Student: How does a nanobody grip a surface where an aromatic ring and exposed glycine backbone lie among charges of both signs? The target is DNA primase from Pseudomonadota.

Target sequence: MPVDNSKLARWQSLDAAMVLKALADYAKEDQSYVPRLDTRSSRWHASAAGNDFEILCTGPKFWDDRANCGGGGALDLAMHLFGISFKKAARLLAERNL

Starting nanobody: DVQLVESGGGSVQAGGSLRLSCAASGRTISDYLMAWFRQAPGKEREFVVAIAQIFGKTSYADSVKGRFTISVDNAKDTVYLQMNSLKPEDTAVYYCAASDSFRIDNRGSFYWGLGTQVTVSS

Tutor: Its CDR2 loop covers target Trp63, while CDR3 follows target Gly71 and Gly72. All structures and outcomes here are computed, not measured. Numbering is sequential along each chain, and mutations are always the nanobody's.

Student: In CDR3, Arg103 forms a salt bridge with target Asp76, while Ser109 has no lasting contact. Does R103F/S109L favour or disfavour binding?

Tutor: It disfavours predicted binding, so the start remains the running best. No reliable pose emerges to show which mutation is responsible.

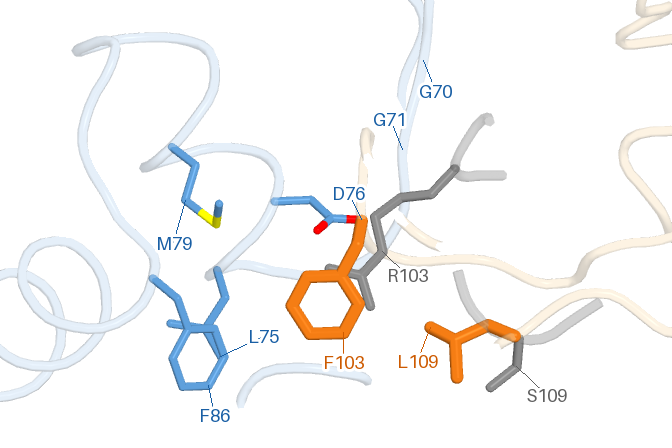
R103F/S109L overlaid on the earlier pose near target Asp76, Met79 and Phe86, with old side chains gray, new ones orange and target residues blue. Only one of the repeated predictions is pictured each time, with dashes for its possible hydrogen bonds; the text goes by what most predictions agree on, which may be fewer bonds.

Student: Ser59 in CDR2 touches target Trp63 and hydrogen-bonds to Asn68's backbone. Phe102 in CDR3 touches target Lys61 and shares a backbone hydrogen bond with Gly71. What happens with S59L/F102D?

Tutor: Predicted binding stays about level, and neither is kept. Both hydrogen bonds go, but Asp102 forms a salt bridge with target Lys61, possibly compensating.

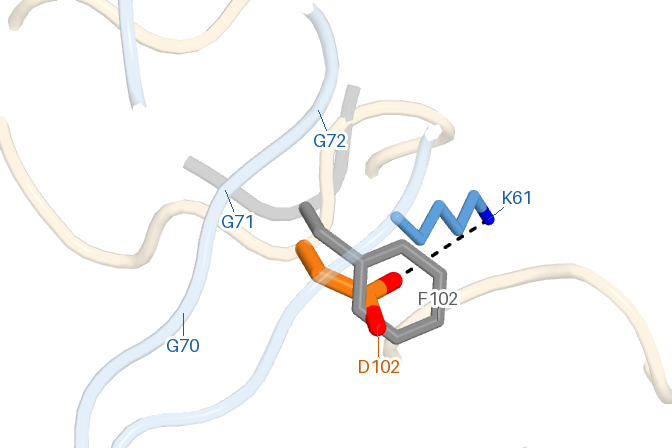
F102D beside target Lys61 and Gly71.

Student: Lys57 in CDR2 rests against target Leu56 and Trp63 and pairs with Asp65. True or false: K57F/F102E, which also replaces the ring beside target Lys61, would outperform the running best.

Tutor: False, it is predicted to underperform badly, with no dependable pose. Losing the salt bridge may matter, though the two mutations cannot be separated.

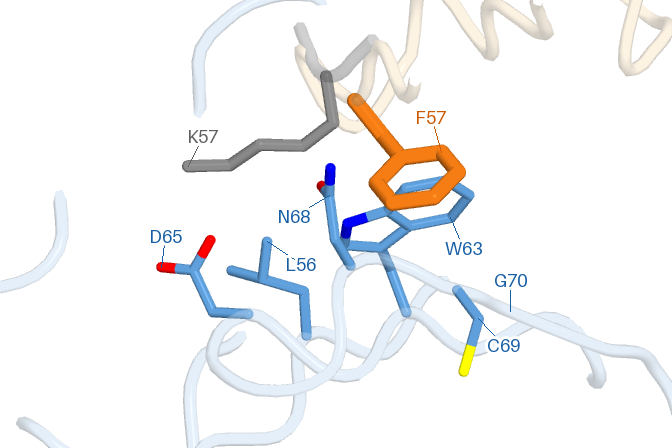
K57F overlaid on the earlier pose near target Leu56, Trp63 and Asp65.

Student: Does S59E, replacing the serine bonded to target Asn68, improve on the running best?

Tutor: No, predicted binding declines sharply, and the pose becomes uncertain. A longer, charged side chain may be hard to accommodate against target Trp63.

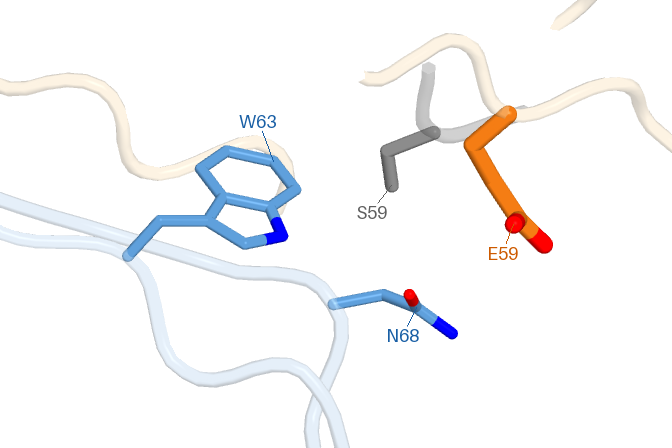
S59E beside target Trp63 and Asn68.

Student: Would you expect K57R, replacing the lysine paired with target Asp65, to loosen the hold?

Tutor: No, the predicted hold tightens, making this the running best. Arg57 keeps the packing and salt bridge, despite lying near the target's positive Arg43. Its flat guanidinium group may suit both Trp63's ring and Asp65's carboxylate.

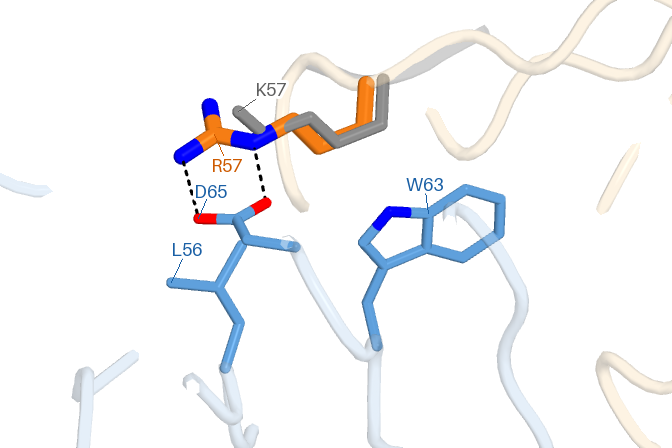
K57R beside target Leu56, Trp63 and Asp65.

Student: Phe55 in CDR2 nestles among target Leu56, Cys57, Thr58, Lys61, Phe62 and Trp63. Ser101 in CDR3 bonds backbone to backbone with target Gly72. Does F55M/S101V favour binding?

Tutor: It strongly disfavours predicted binding, leaving no trustworthy pose. Flexible methionine may fill the ring's space poorly, or branched valine may distort CDR3.

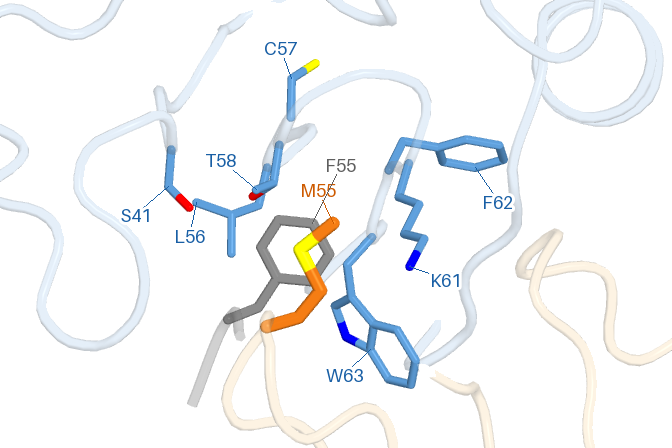
F55M among target Leu56, Lys61, Phe62 and Trp63.

Student: Suppose F102W enlarges the ring against target Lys61 and Gly71. What happens to binding?

Tutor: Predicted binding decreases. Trp102 touches both residues but loses the backbone bond to Gly71, while nanobody Ile104 picks up target Trp63 and Cys69. The bulkier ring may be shifting the loop.

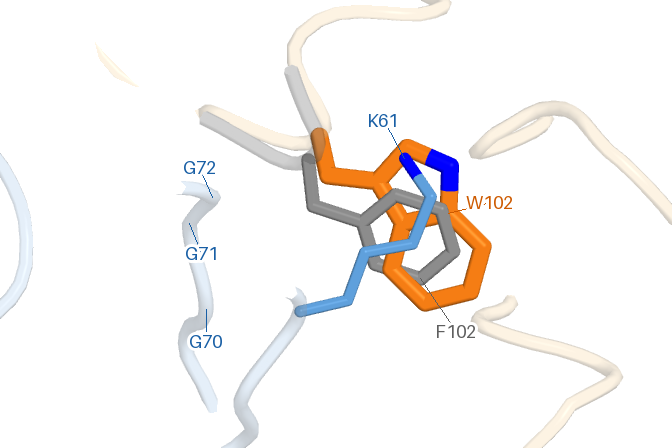
F102W beside target Lys61, Gly71 and Gly72.

Student: Leu33 in CDR1 only grazes target Trp63. True or false: L33W would outperform the running best.

Tutor: False, it is expected to underperform. Trp33 reaches target Trp63, Gly70 and Gly71, but nanobody Ser101 loses its backbone bond and Phe102 its packing. The new ring seems to crowd out CDR3.

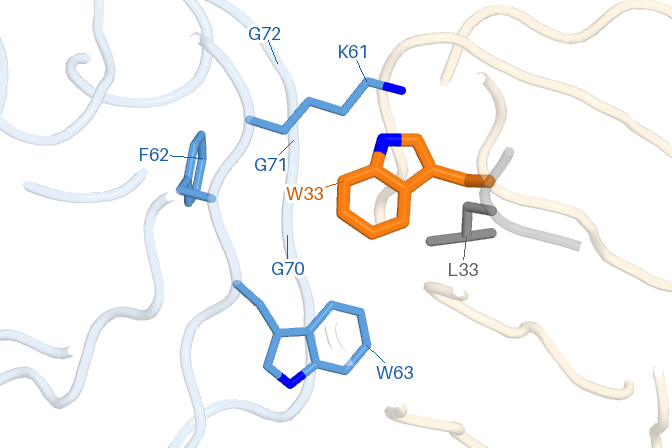
L33W beside target Trp63, Gly70 and Gly71.

Student: Arg57 contacts target Leu56, Trp63 and Asp65. Does R57W improve binding over the running best?

Tutor: No, predicted binding declines steeply, without a convincing pose. Tryptophan offers a flat surface but no charge, suggesting that the salt bridge matters.

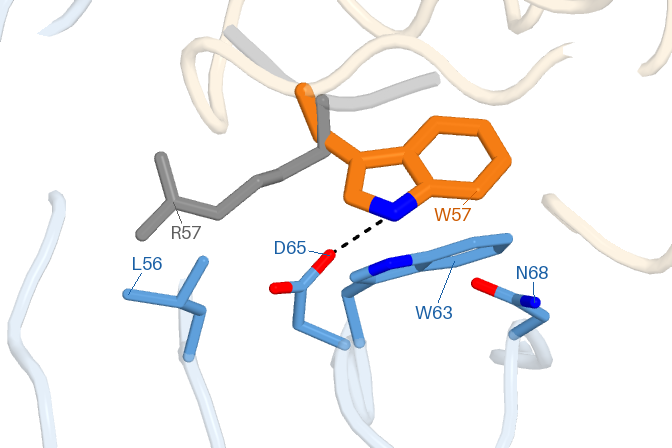
R57W beside target Leu56, Trp63 and Asp65.

Student: Would R103S, replacing the arginine paired with target Asp76, loosen the hold?

Tutor: No, the modelled hold tightens, and R103S joins K57R in the running best. Ser103 hydrogen-bonds to Asp76. Nanobody Thr58 gains a backbone bond to target Asn68, while nanobody Arg107 leaves target Met79. Perhaps a small polar residue lets the loop settle more comfortably.

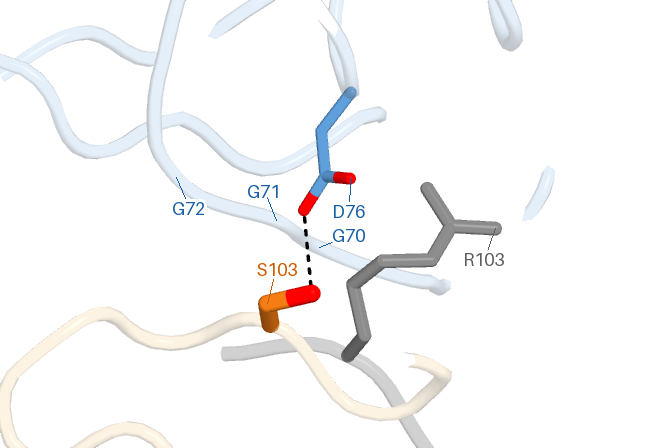
R103S beside target Gly72 and Asp76.

Student: Phe102 still lies against target Lys61 and Gly71. Does F102H favour or disfavour binding?

Tutor: It heavily disfavours predicted binding. His102 keeps both contacts and adds a backbone bond to Gly71, while nanobody Thr58 loses its bond. These contacts do not explain so large a drop.

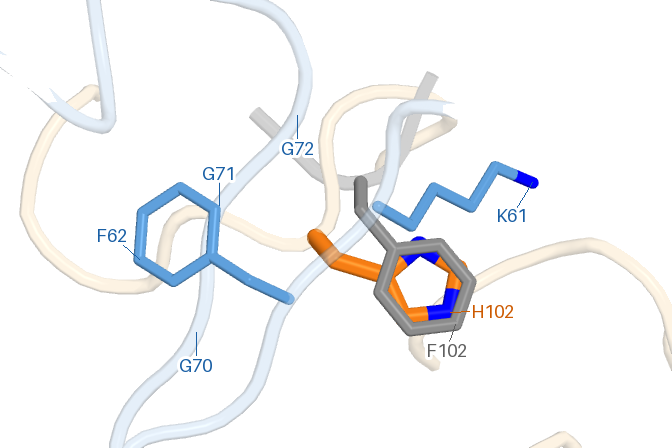
F102H beside target Lys61 and Gly71.

Student: Leu33 brushes target Trp63, and Ile54 in CDR2 touches target Lys61. What happens with L33F/I54A?

Tutor: Predicted binding decreases greatly. Phe33 meets target Trp63, Gly70 and Gly71, Ala54 makes only glancing contacts, and nanobody Phe102 loses its packing. This resembles the apparent crowding with L33W, although trimming Ile54 may contribute.

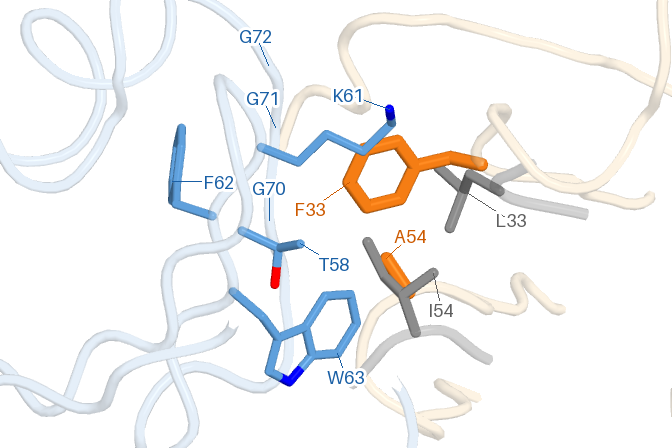
L33F/I54A near target Thr58, Lys61 and Trp63.

Student: Phe102 touches target Lys61 and Gly71, whereas Asp105 in CDR3 has no stable partner. True or false: F102W/D105I would outperform the running best.

Tutor: True, it is predicted to, and both mutations are kept. Ile105 lies against target Met79 and Phe86 and makes a backbone bond to Asp76. Trp102 retains the packing and bonds backbone to backbone with target Gly72, while nanobody Ser103 bonds to target Gln12. Covering that hydrophobic patch plausibly helps. However, F102W alone was assessed before R103S, so D105I cannot take sole credit.

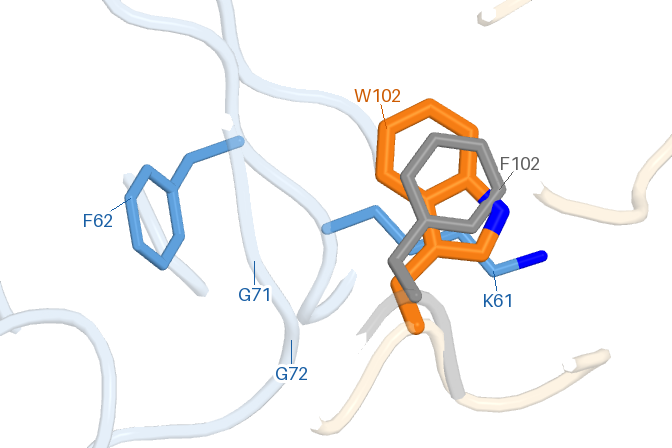
F102W beside target Lys61, Phe62, Gly71 and Gly72.

Student: Ser59 still touches target Trp63 and bonds to Asn68. Does S59Y improve on this running best?

Tutor: No, predicted binding falls a long way. Tyr59 touches both but loses the hydrogen bond, and nanobody Ile105 loses its bond to target Asp76. Bulk may matter too, since S59L/F102D lost the Asn68 bond yet tied.

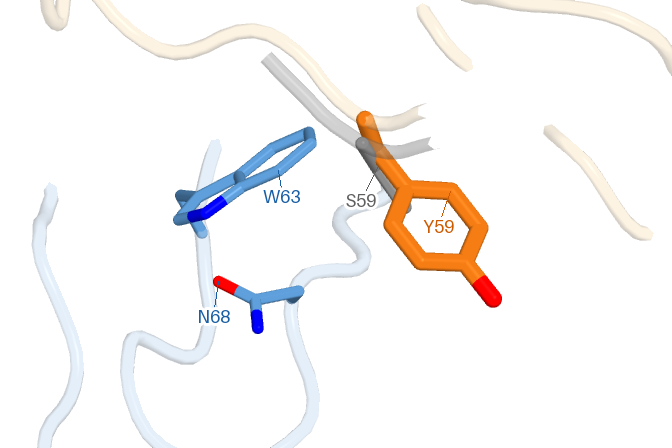
S59Y beside target Trp63 and Asn68.

Student: Ala52 in CDR2 sits against target Trp63, and Trp102 contacts target Lys61, Gly71 and Gly72. Would A52W/W102Y loosen the hold?

Tutor: Yes, the predicted hold loosens. Tyr102 preserves those contacts and Trp52 adds target Gly70, but nanobody Asp31, Phe55 and Arg57 each lose a contact. Extra bulk at 52 may displace them, though neither mutation is isolated.

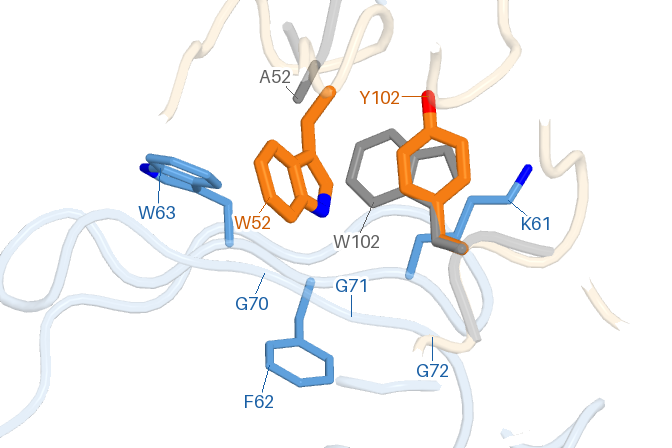
A52W/W102Y near target Lys61, Trp63 and Gly70.

Student: Ile54 now touches target Asp38 and Thr58, and Ser59 bonds to target Asn68. Does I54L/S59T favour or disfavour binding?

Tutor: It disfavours predicted binding. Leu54 adds target Lys61 and Thr59 bonds further to Asn68, but nanobody Phe55 leaves target Ser41 and Ile105 loses its bond to target Asp76. The local gains may cost fit elsewhere.

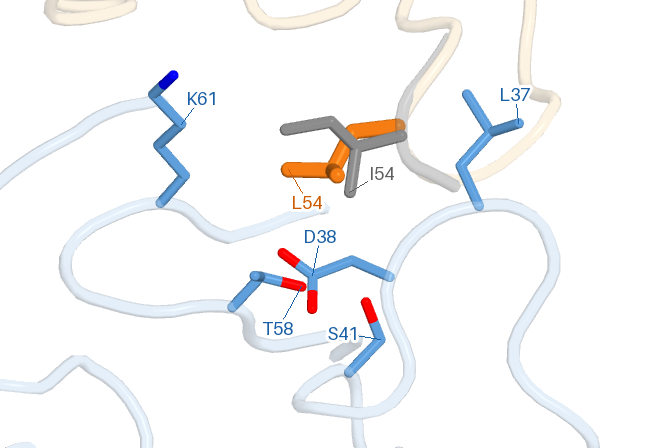
I54L beside target Asp38, Thr58 and Lys61.

Student: Which design is best overall?

Tutor: K57R/F102W/R103S/D105I, which is predicted to bind far better than the start.

Final sequence: DVQLVESGGGSVQAGGSLRLSCAASGRTISDYLMAWFRQAPGKEREFVVAIAQIFGRTSYADSVKGRFTISVDNAKDTVYLQMNSLKPEDTAVYYCAASDSWSIINRGSFYWGLGTQVTVSS

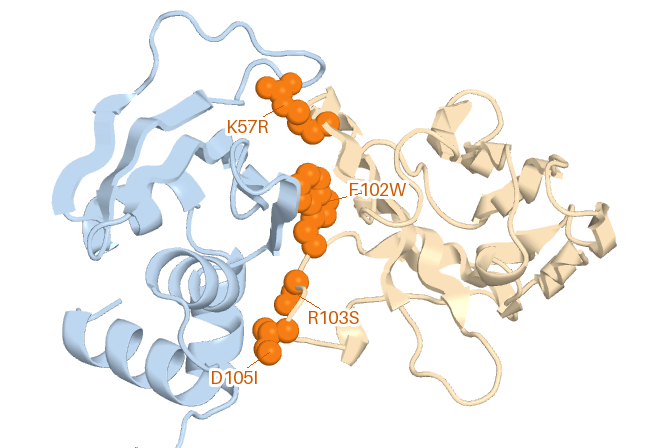
The final complex, with the target pale blue, the nanobody pale orange and the K57R/F102W/R103S/D105I side chains as orange spheres.

Student: What does this target want from a binder?

Tutor: In CDR2, the predictions favour keeping Phe55 against the strands around target Trp63, with small Ala52 and Ser59 nearby and a positive residue at 57, preferably arginine, facing target Asp65. In CDR3, they favour small, polar Ser103 together with Trp102 against target Lys61 and Gly71 and hydrophobic Ile105 on target Met79 and Phe86. They discourage aromatic rings at nanobody positions 33 and 57, glutamate or tyrosine at 59, histidine at 102, and added contacts that come at the expense of a neighbouring loop's fit.